The target, a bacterial Ig-like domain-containing protein from Pseudomonas (possibly a single domain of it): MVTSQGDDNMATSTQELKAPKIDEPSEGARVENQVRFKGAGVPGATVQITKVEDQHLVLTTLVLADGTWAGTANENLEGLITVSAFQTLNQNTSPASPHRKFTVK

The starting binder, an antibody Fv with heavy and light variable domains: VH: EVQLVESGGGLVQPGGSLRLSCAASGLTLSKYAMSWVRQAPGKGLEWVSVFLTSGATVNADSVKGRFTISRDNSKNTLYLQMNSLRAEDTAVYYCARLSYSPTGGVWGQGTTVTVSS VL: DIQMTQSPSSLSASVGDRVTITCRASQSIGTYLNWYQQKPGKAPKLLIYAANKLASGVPSRFSGSGSGTDFTLTISSLQPEDFAIYYCQEMSSKYHKVTFGPGTKVDIK

The two are predicted to dock like this:
């Protein structure tokens, strides 16, 4: 599929979408595979989590009506991991969240 | 072996259009944010655009409203549609996966766009 | 948006010299800085990632240091193949933008 979202910097009627929050894993945590992520965001948004090091997609999940989201990494991770998250709602994409570091056994 | 191969460059008059392609092998484009980076003759590197894993895109201010980045997952190919071309868009255009990893910084060989009357 | 500067813009050096190039970011980018080498007609080649880590296959005469806003690339003993342009690059922006420094040209003296 060819995706055409040119002019994503041109304003429509949508206001600024805030970055999602990552609640788990906690900063500095040591975890095992399969890594579970949890956090908060805007209901109805799609949250994506990427590894900062190589921009690799780790998880896509939906923010529930109560503003929470959760999911399991789509593949095993190894070693010291840094992730960031962003969310998309109605074709508007948020800034990236602060980085979250943790270690995978 | 990961490879990025750009094509579609050429000579075009101001106001014209071109579409650049970047075919990837050994790398699944949908797993990564992918960028276009350009370099005008004798000048430094300038980031142009990124296609995020969500499908959202971000463009540099210098090309906003004129360039559109897109991706075809079935062909594992990234595109840059360039409209309303100007002389200052003359550059070598690289497709790149930018990263902070020991094997990161995957770049194609580049394709040359010349905008001249 | 983050602005990047490099110093010097160019330098001349002899084989065997120690060369130091600096990069400064307009705001803190942590250690999210790469260094690239580019030779004429070629794509940039990653030398240093994450401020101070050597990329695969890069000779140990290259090293990087710094964090926050000030970063340094050092070539401990310049070799003939090291005459090139060197760029720093950050990718720390929460707005998904990328910035390159303007480059430092290293020439034969």
């Amino acid at each position: 599929m060819v995706t055409s979202q040119g002019d994503d910097n041109m304003a429509t009627s949508t206001q600024e979408l805030k970055a999602p929050k990552i609640d788990e894993p906690s900063e500095g945590a040591r975890v095992e595979n399969q890594v579970r992520f949890k956090g908060a965001g805007v209901p109805g948004a799609t949250v994506q989590i990427t590894k900062v090091e190589d921009q690799h997609l780790v998880l896509t999940t939906l923010v529930l009506a109560d503003g929470t989201w959760a999911g399991t990494a789509n593949e095993n991770l190894e070693g010291l991991i840094t992730v960031s998250a962003f969310q998309t709602l109605n074709q508007n994409t948020s800034p990236a969240s602060p980085h979250r570091k943790f270690t995978v056994k | 072996e990961v490879q990025l191969v750009e094509s579609g460059g050429g000579l075009v008059q101001p106001g014209g259009s071109l579409r650049l392609s970047c075919a990837a092998s050994g790398l699944t484009l949908s797993k990564y944010a992918m960028s276009w980076v350009r370099q005008a003759p004798g000048k430094g590197l300038e980031w142009v655009s990124v296609f995020l894993t969500s499908g959202a895109t971000v463009n540099a201010d210098s090309v906003k409203g004129r360039f559109t980045i897109s991706r075809d997952n079935s062909k594992n190919t990234l595109y840059l549609q360039m409209n309303s071309l100007r002389a200052e868009d003359t550059a070598v255009y690289y497709c790149a996966r930018l990263s902070y990893s020991p094997t990161g910084g995957v770049w194609g060989q580049g394709t040359t766009v010349t905008v001249s009357s | 948006d983050i602005q990047m500067t490099q110093s010097p813009s160019s330098l001349s050096a002899s084989v065997g010299d120690r060369v130091t190039i600096t990069c400064r970011a307009s705001q803190s980018i942590g250690t999210y800085l790469n260094w690239y080498q580019q030779k004429p007609g070629k794509a940039p080649k990653l030398l240093i990632y994450a401020a101070n880590k050597l990329a695969s296959g890069v000779p140990s005469r290259f090293s990087g240091s710094g964090s926050g806003t000030d970063f340094t690339l050092t070539i401990s003993s310049l070799q003939p193949e090291d005459f090139a342009i060197y760029y720093c690059q950050e990718m720390s922006s929460k707005y998904h933008k990328v910035t390159f420094g303007p480059g430092t040209k290293v020439d034969i003296k």

The site spanned several strands and loops of the target. The heavy chain's loops gathered around target Glu53 to Leu57 and reached Gln48 and Thr93. The light chain met target Val52, Gln55, Ser94 to Ala96 and His99, and both chains leaned on target Phe86. Residues are numbered sequentially along each chain, not by an antibody scheme.

All structures and binding outcomes here were computed by a prediction model, not measured. Each variant was made from, and compared with, the best design so far, called the template.

## Variant 1: light H96F

The light H96F variant outperformed the starting design in predicted binding and became the template. In CDR-L3, His96 had rested against target Phe86 and Ala96 and hydrogen-bonded to the backbone of target Ser94. Phenylalanine kept the packing but gave up the bond, and heavy Tyr32 also lost its hydrogen bond to target His56. A nonpolar ring probably suited this hydrophobic patch well enough to outweigh both losses.

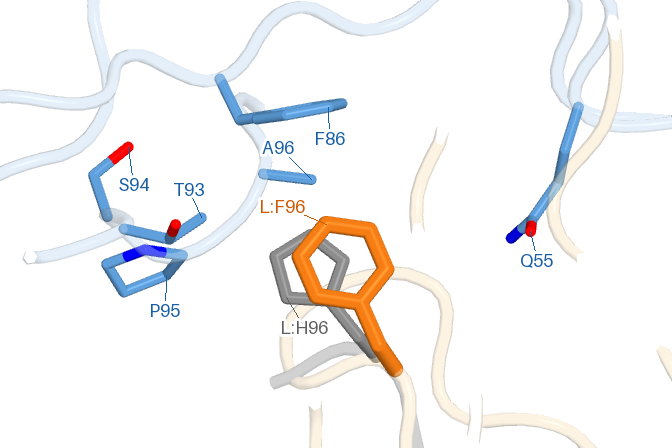
Light H96F, with the old side chain in gray, the new one in orange and target residues, including Phe86, Ser94 and Ala96, in blue. In every panel, a dashed line is a polar contact in that particular model; the description keeps to bonds found in a majority of the models.

## Variant 2: heavy T57S

The modeled complex suggested that heavy T57S tightened binding, and the swap was carried forward. It removed a methyl group in CDR-H2 while keeping the hydroxyl. Neither residue held a steady contact with the target, so the contacts did not explain the gain.

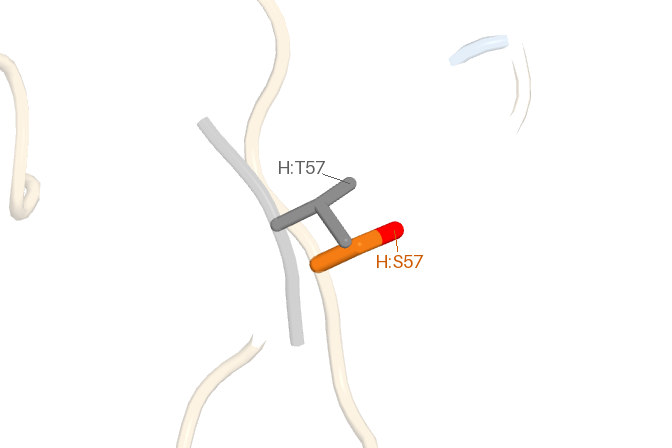
Heavy T57S, with no target residue near enough to draw.

## Variant 3: heavy R97Q + light F96L

Predicted binding after heavy R97Q + light F96L was greatly reduced, and the template stood. Heavy Arg97 in CDR-H3 had only grazed target Asp54, while light Phe96 lay against target Phe86, Pro95 and Ala96. The variant could not be placed reliably on the target. Losing a positive charge near an aspartate, or a ring from the hydrophobic patch, could each have contributed.

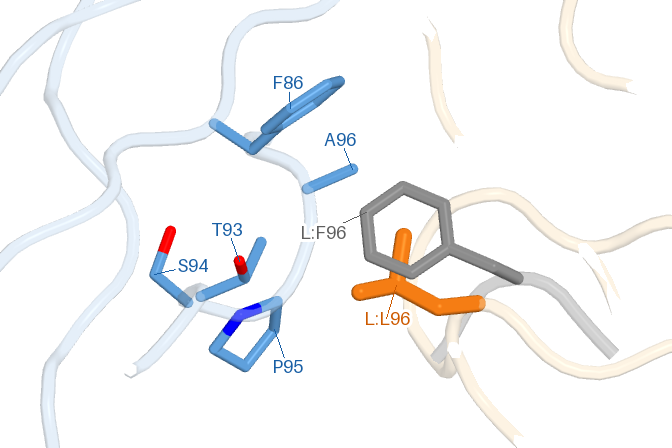
Light F96L beside target Phe86, Pro95 and Ala96.

## Variant 4: heavy S101N + light Y32F

The heavy S101N + light Y32F change seemed to hurt modeled binding badly and was dropped. Heavy Ser101 in CDR-H3 had brushed target Glu53. Light Tyr32 in CDR-L1 had packed against target Val52 and His99 and hydrogen-bonded to the latter. Phenylalanine lacks the hydroxyl for that bond, a plausible cost, but with two swaps and no trustworthy pose the cause stayed open.

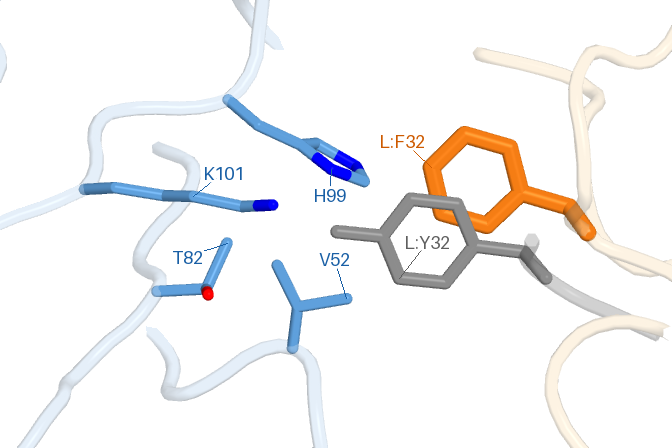
Light Y32F near target Val52, His99 and Lys101.

## Variant 5: heavy Y32N

The heavy Y32N swap compromised predicted affinity and was not kept. In CDR-H1, Tyr32 had lain across target Asp54 and His56. Asparagine replaced that packing with a hydrogen bond to His56, and the backbone of heavy Lys31 gained another to the same residue. These bonds apparently did not repay the loss of the broad ring, perhaps because polar groups must give up bonds to water before pairing with each other.

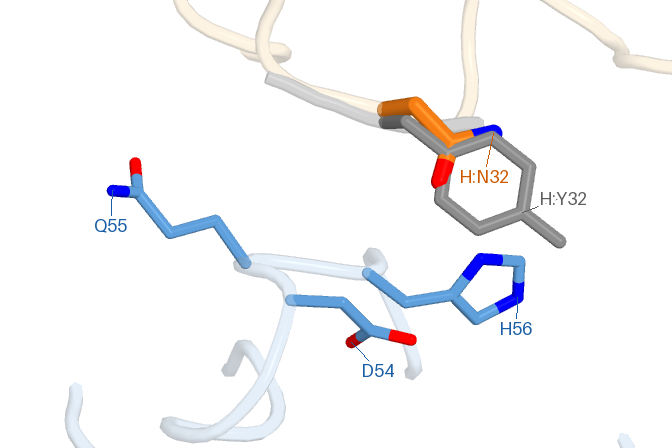
Heavy Y32N beside target Asp54, Gln55 and His56.

## Variant 6: light Y95H

The light Y95H variant fell far below the template in predicted binding and was set aside. Histidine at this CDR-L3 position still rested on target Pro95, as tyrosine had, although heavy Ala33 lost its contact with target Gln55. Proline packs well against electron-rich aromatic faces, so the smaller, more polar ring may have been a poorer partner. The contacts explained little of so large a drop.

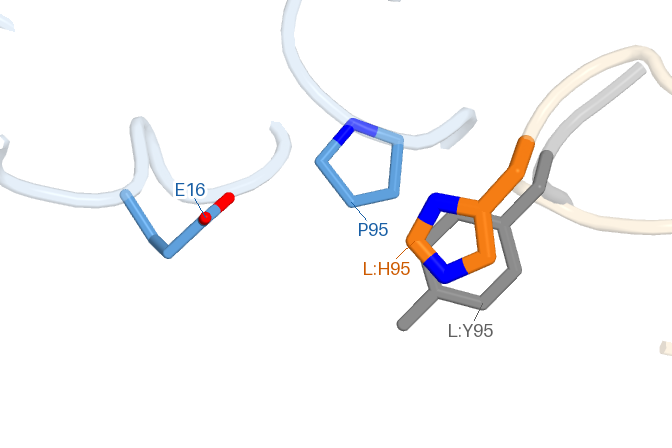
Light Y95H with target Glu16 and Pro95.

## Variant 7: heavy T53I + light K94Q

Modeling suggested that heavy T53I + light K94Q loosened binding severely, so neither swap was kept. Heavy Thr53 in CDR-H2 had hydrogen-bonded to target Gln48 and touched Leu57. Light Lys94 in CDR-L3 had lain along target Pro95 and Ala96, pairing backbones with the latter. No dependable pose emerged. Isoleucine cannot form threonine's side-chain bond, and glutamine is shorter than lysine and uncharged, so either swap might have been responsible.

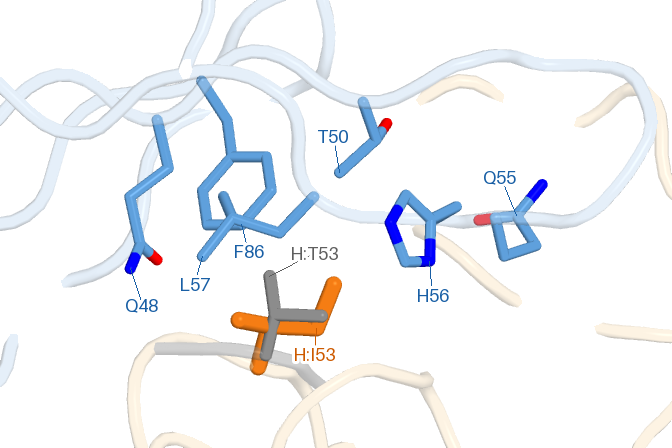
Heavy T53I among target Gln48, Leu57 and Phe86.

## Variant 8: heavy K31N + light M91A

Computed binding after heavy K31N + light M91A was reduced, leaving the template unchanged. In CDR-H1, heavy Asn31 preserved lysine's packing against target His56 and its backbone bond to Leu57. In CDR-L3, light Ala91 no longer reached target Gln55 as methionine had. That was the visible loss, although the pair could not show how much each swap cost.

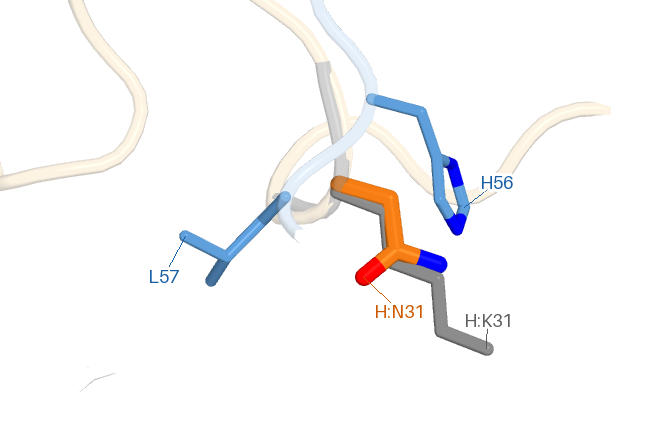
Heavy K31N beside target His56 and Leu57.

## Variant 9: heavy Y32K + Y100F

The heavy Y32K + Y100F change appeared to do great harm to predicted binding and was discarded. Heavy Lys32 formed a salt bridge with target Asp54 but surrendered tyrosine's packing against Asp54 and His56. In CDR-H3, heavy Phe100 kept the backbone bond to target Glu53 while losing the packing against it. The salt bridge evidently did not compensate for the combined changes.

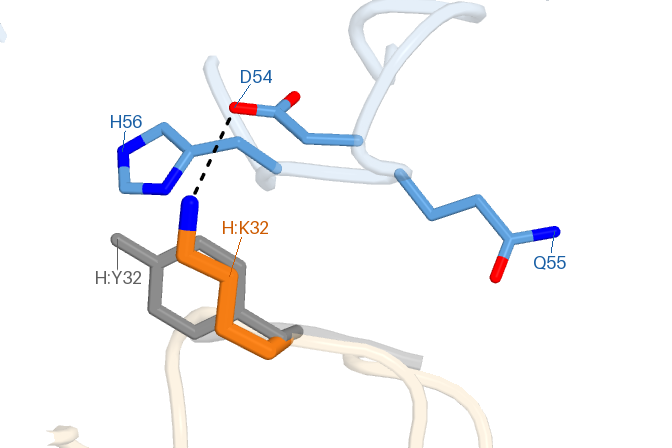
Heavy Y32K with target Asp54, Gln55 and His56.

## Variant 10: heavy L52E + light K94E

The heavy L52E + light K94E swaps sharply compromised expected affinity, and the template stayed. Heavy Leu52 in CDR-H2 had made glancing contact with target Phe86 and Thr93, and light Lys94 had covered target Pro95 and Ala96. The variant's placement was too uncertain to read new contacts. Both swaps put a carboxylate beside largely nonpolar surface, where shedding its water would probably be costly.

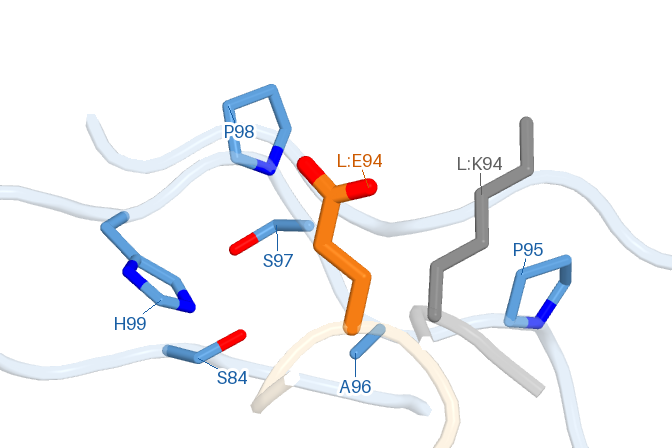
Light K94E, with the variant laid onto the earlier design's pose, near target Pro95, Ala96 and His99.

## Variant 11: heavy Y32G

The heavy Y32G variant underperformed the template in predicted binding and was dropped. Where tyrosine had covered target Asp54 and His56, glycine only skimmed Gln55 and His56. The backbone of heavy Lys31 again gained a bond to target His56, without rescuing the design. Together with heavy Y32N, this suggested that the position's value lay in the ring's packing.

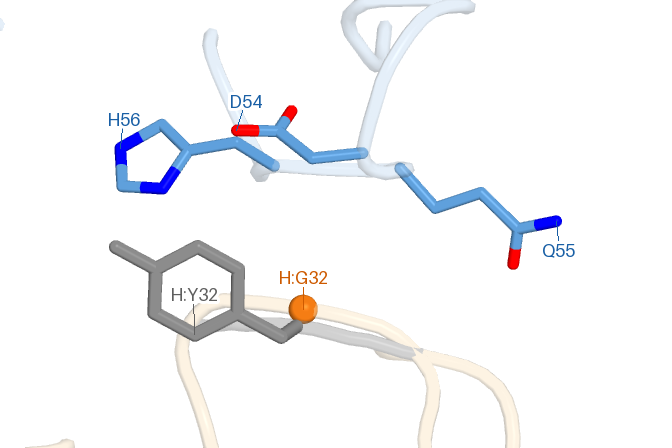
Heavy Y32G next to target Asp54, Gln55 and His56.

## Variant 12: heavy L98F

The modeled complex indicated that heavy L98F tightened binding, and this variant became the template. The CDR-H3 residue itself stayed marginal: leucine had grazed target Gln55, and phenylalanine grazed Asp54 too. Its neighbors changed more. Heavy Arg97 gained a hydrogen bond to the backbone of target Asp54, and heavy Tyr100 moved its packing from target Glu53 to Val52. The larger side chain may have acted indirectly, bracing the loop in a more favorable shape.

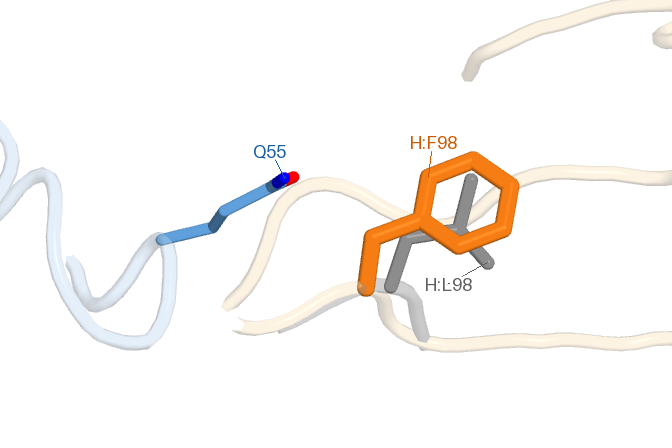
Heavy L98F near target Gln55.

## Variant 13: heavy F98A

Predicted binding after heavy F98A was much weaker, so Phe98 remained. Alanine made the same faint contacts with target Asp54 and Gln55, but heavy Arg97 lost its bond to the Asp54 backbone. With phenylalanine ahead of both leucine and alanine despite so little direct contact, bulk here most likely supported the loop.

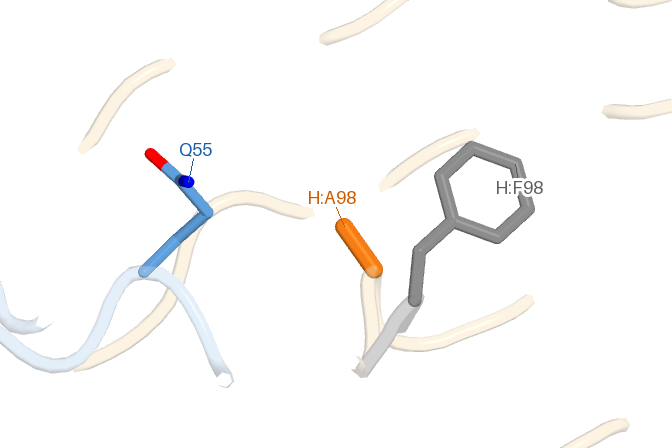
Heavy F98A near target Gln55.

## Variant 14: heavy S54P

The heavy S54P change seemed to hurt computed binding and was not retained. In CDR-H2, Ser54 had bonded through its backbone to target Gln48 and rested against Phe86. Proline held neither contact, and the binder shifted, with heavy Thr53 now packing against target Gln48. Proline has no backbone NH and restricts loop geometry, either of which could have disrupted the fit.

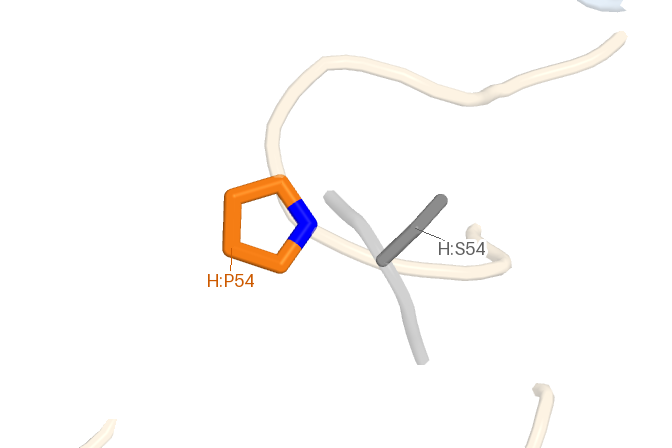
Heavy S54P, with the old binder laid onto the new pose and no target residue close enough to draw.

## Variant 15: light Y95I

The light Y95I swap lowered predicted affinity, and tyrosine stayed. Isoleucine lost the contact with target Pro95 and the pose moved. Light Lys94 also came off Pro95, and heavy Arg97 lost its bond to target Asp54. A branched side chain probably made a poor substitute for a flat ring. Yet histidine had kept the proline contact and fallen further against its own template, so that contact alone did not explain the preference for tyrosine.

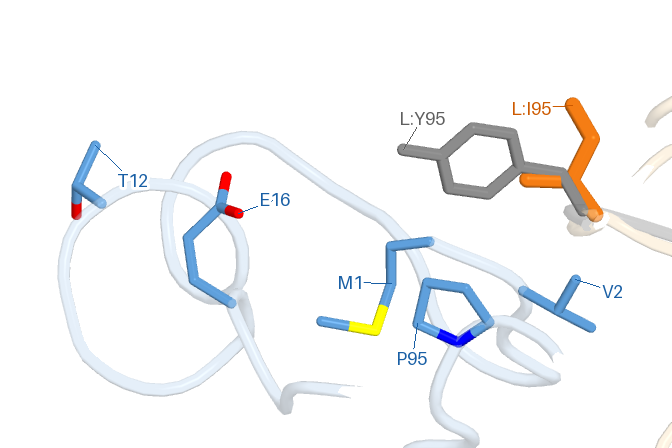
Light Y95I with target Met1, Val2, Thr12, Glu16 and Pro95.

## Variant 16: heavy Y100T + T103S

The heavy Y100T + T103S variant surpassed the template in predicted binding, and both CDR-H3 swaps were carried forward. Heavy Thr100 gave up tyrosine's packing against target Val52 but kept the backbone bond to Glu53. Heavy position 103 had no lasting target contact before or after. The ring at 100 thus appeared dispensable in this setting, but the contacts did not explain the gain, and neither swap could be credited alone.

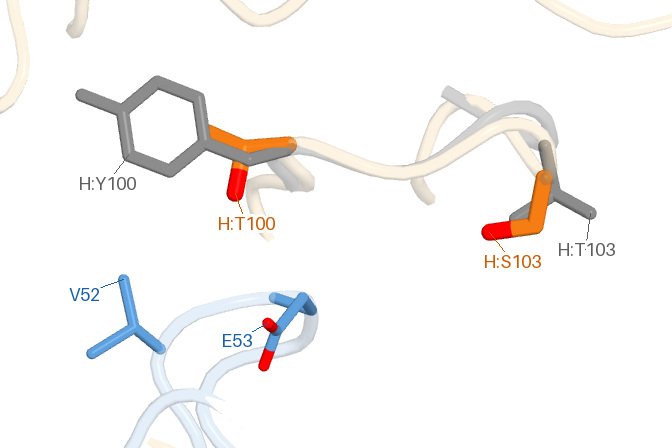
Heavy Y100T + T103S with target Val52 and Glu53.

## Variant 17: heavy K31N

The model suggested that heavy K31N loosened binding greatly, and it was rejected. In this template, Lys31 formed a salt bridge with target Glu75, besides packing against His56 and pairing backbones with Leu57. Asparagine kept only the backbone bond, and the pose shifted. In variant 8 there had been no such bridge to lose and the His56 contact had survived, which may explain the milder drop there.

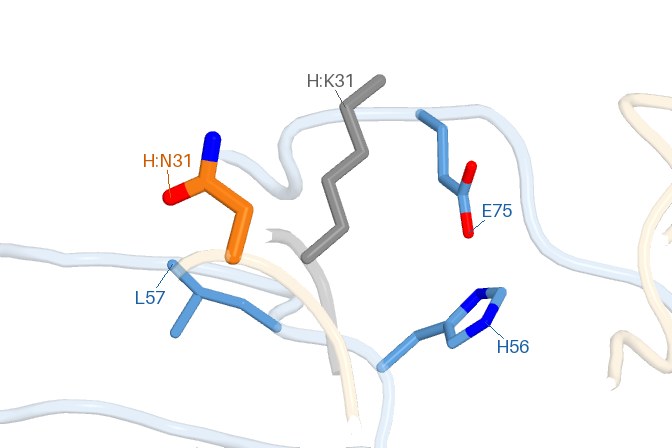
Heavy K31N with target His56, Leu57 and Glu75.

## The resulting design and what the predictions favored

The best design was variant 16, which carried light H96F and heavy T57S + L98F + Y100T + T103S. Its predicted binding was far better than the starting design's, and its interface was modeled with confidence.

Its sequence: VH: EVQLVESGGGLVQPGGSLRLSCAASGLTLSKYAMSWVRQAPGKGLEWVSVFLTSGASVNADSVKGRFTISRDNSKNTLYLQMNSLRAEDTAVYYCARFSTSPSGGVWGQGTTVTVSS VL: DIQMTQSPSSLSASVGDRVTITCRASQSIGTYLNWYQQKPGKAPKLLIYAANKLASGVPSRFSGSGSGTDFTLTISSLQPEDFAIYYCQEMSSKYFKVTFGPGTKVDIK

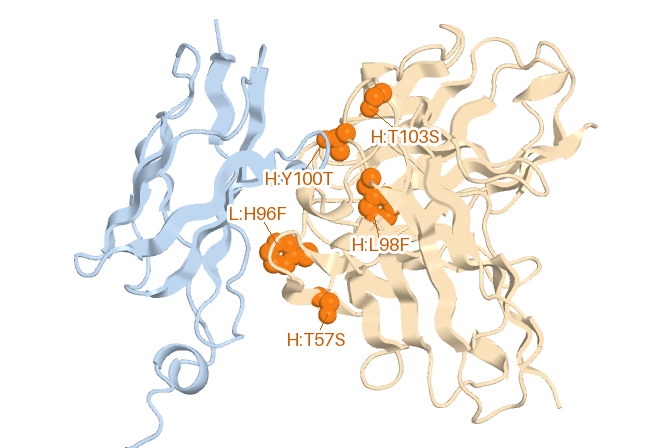
The whole final complex, with the target in pale blue, the binder in pale orange and side chains that differ from the start as orange spheres.

At the nonpolar patch of target Phe86, Pro95 and Ala96, the predictions favored aromatic rings: phenylalanine at light 96 and tyrosine at light 95. Around target Asp54 and His56, they favored tyrosine at heavy 32, beside a long, positive lysine at heavy 31 that could reach target Glu75. Heavy 98 did best with a bulky ring, probably as support for heavy Arg97 against target Asp54.

Hydrogen bonds involving backbone carried much of the rest, linking heavy Ala33 to target Gln55, heavy Ser54 to target Gln48, and heavy Ser99 and Thr100 to target Glu53. Small side chains sufficed there. Heavy Leu52, Thr53 and Arg97 and light Tyr32 and Lys94 also looked worth keeping, although each was changed only as part of a pair.

The predictions argued against trading the packing of heavy Tyr32 for polar contacts, shrinking heavy 98 and putting proline at heavy 54. Less certainly, they also disfavored acidic side chains beside the nonpolar patch.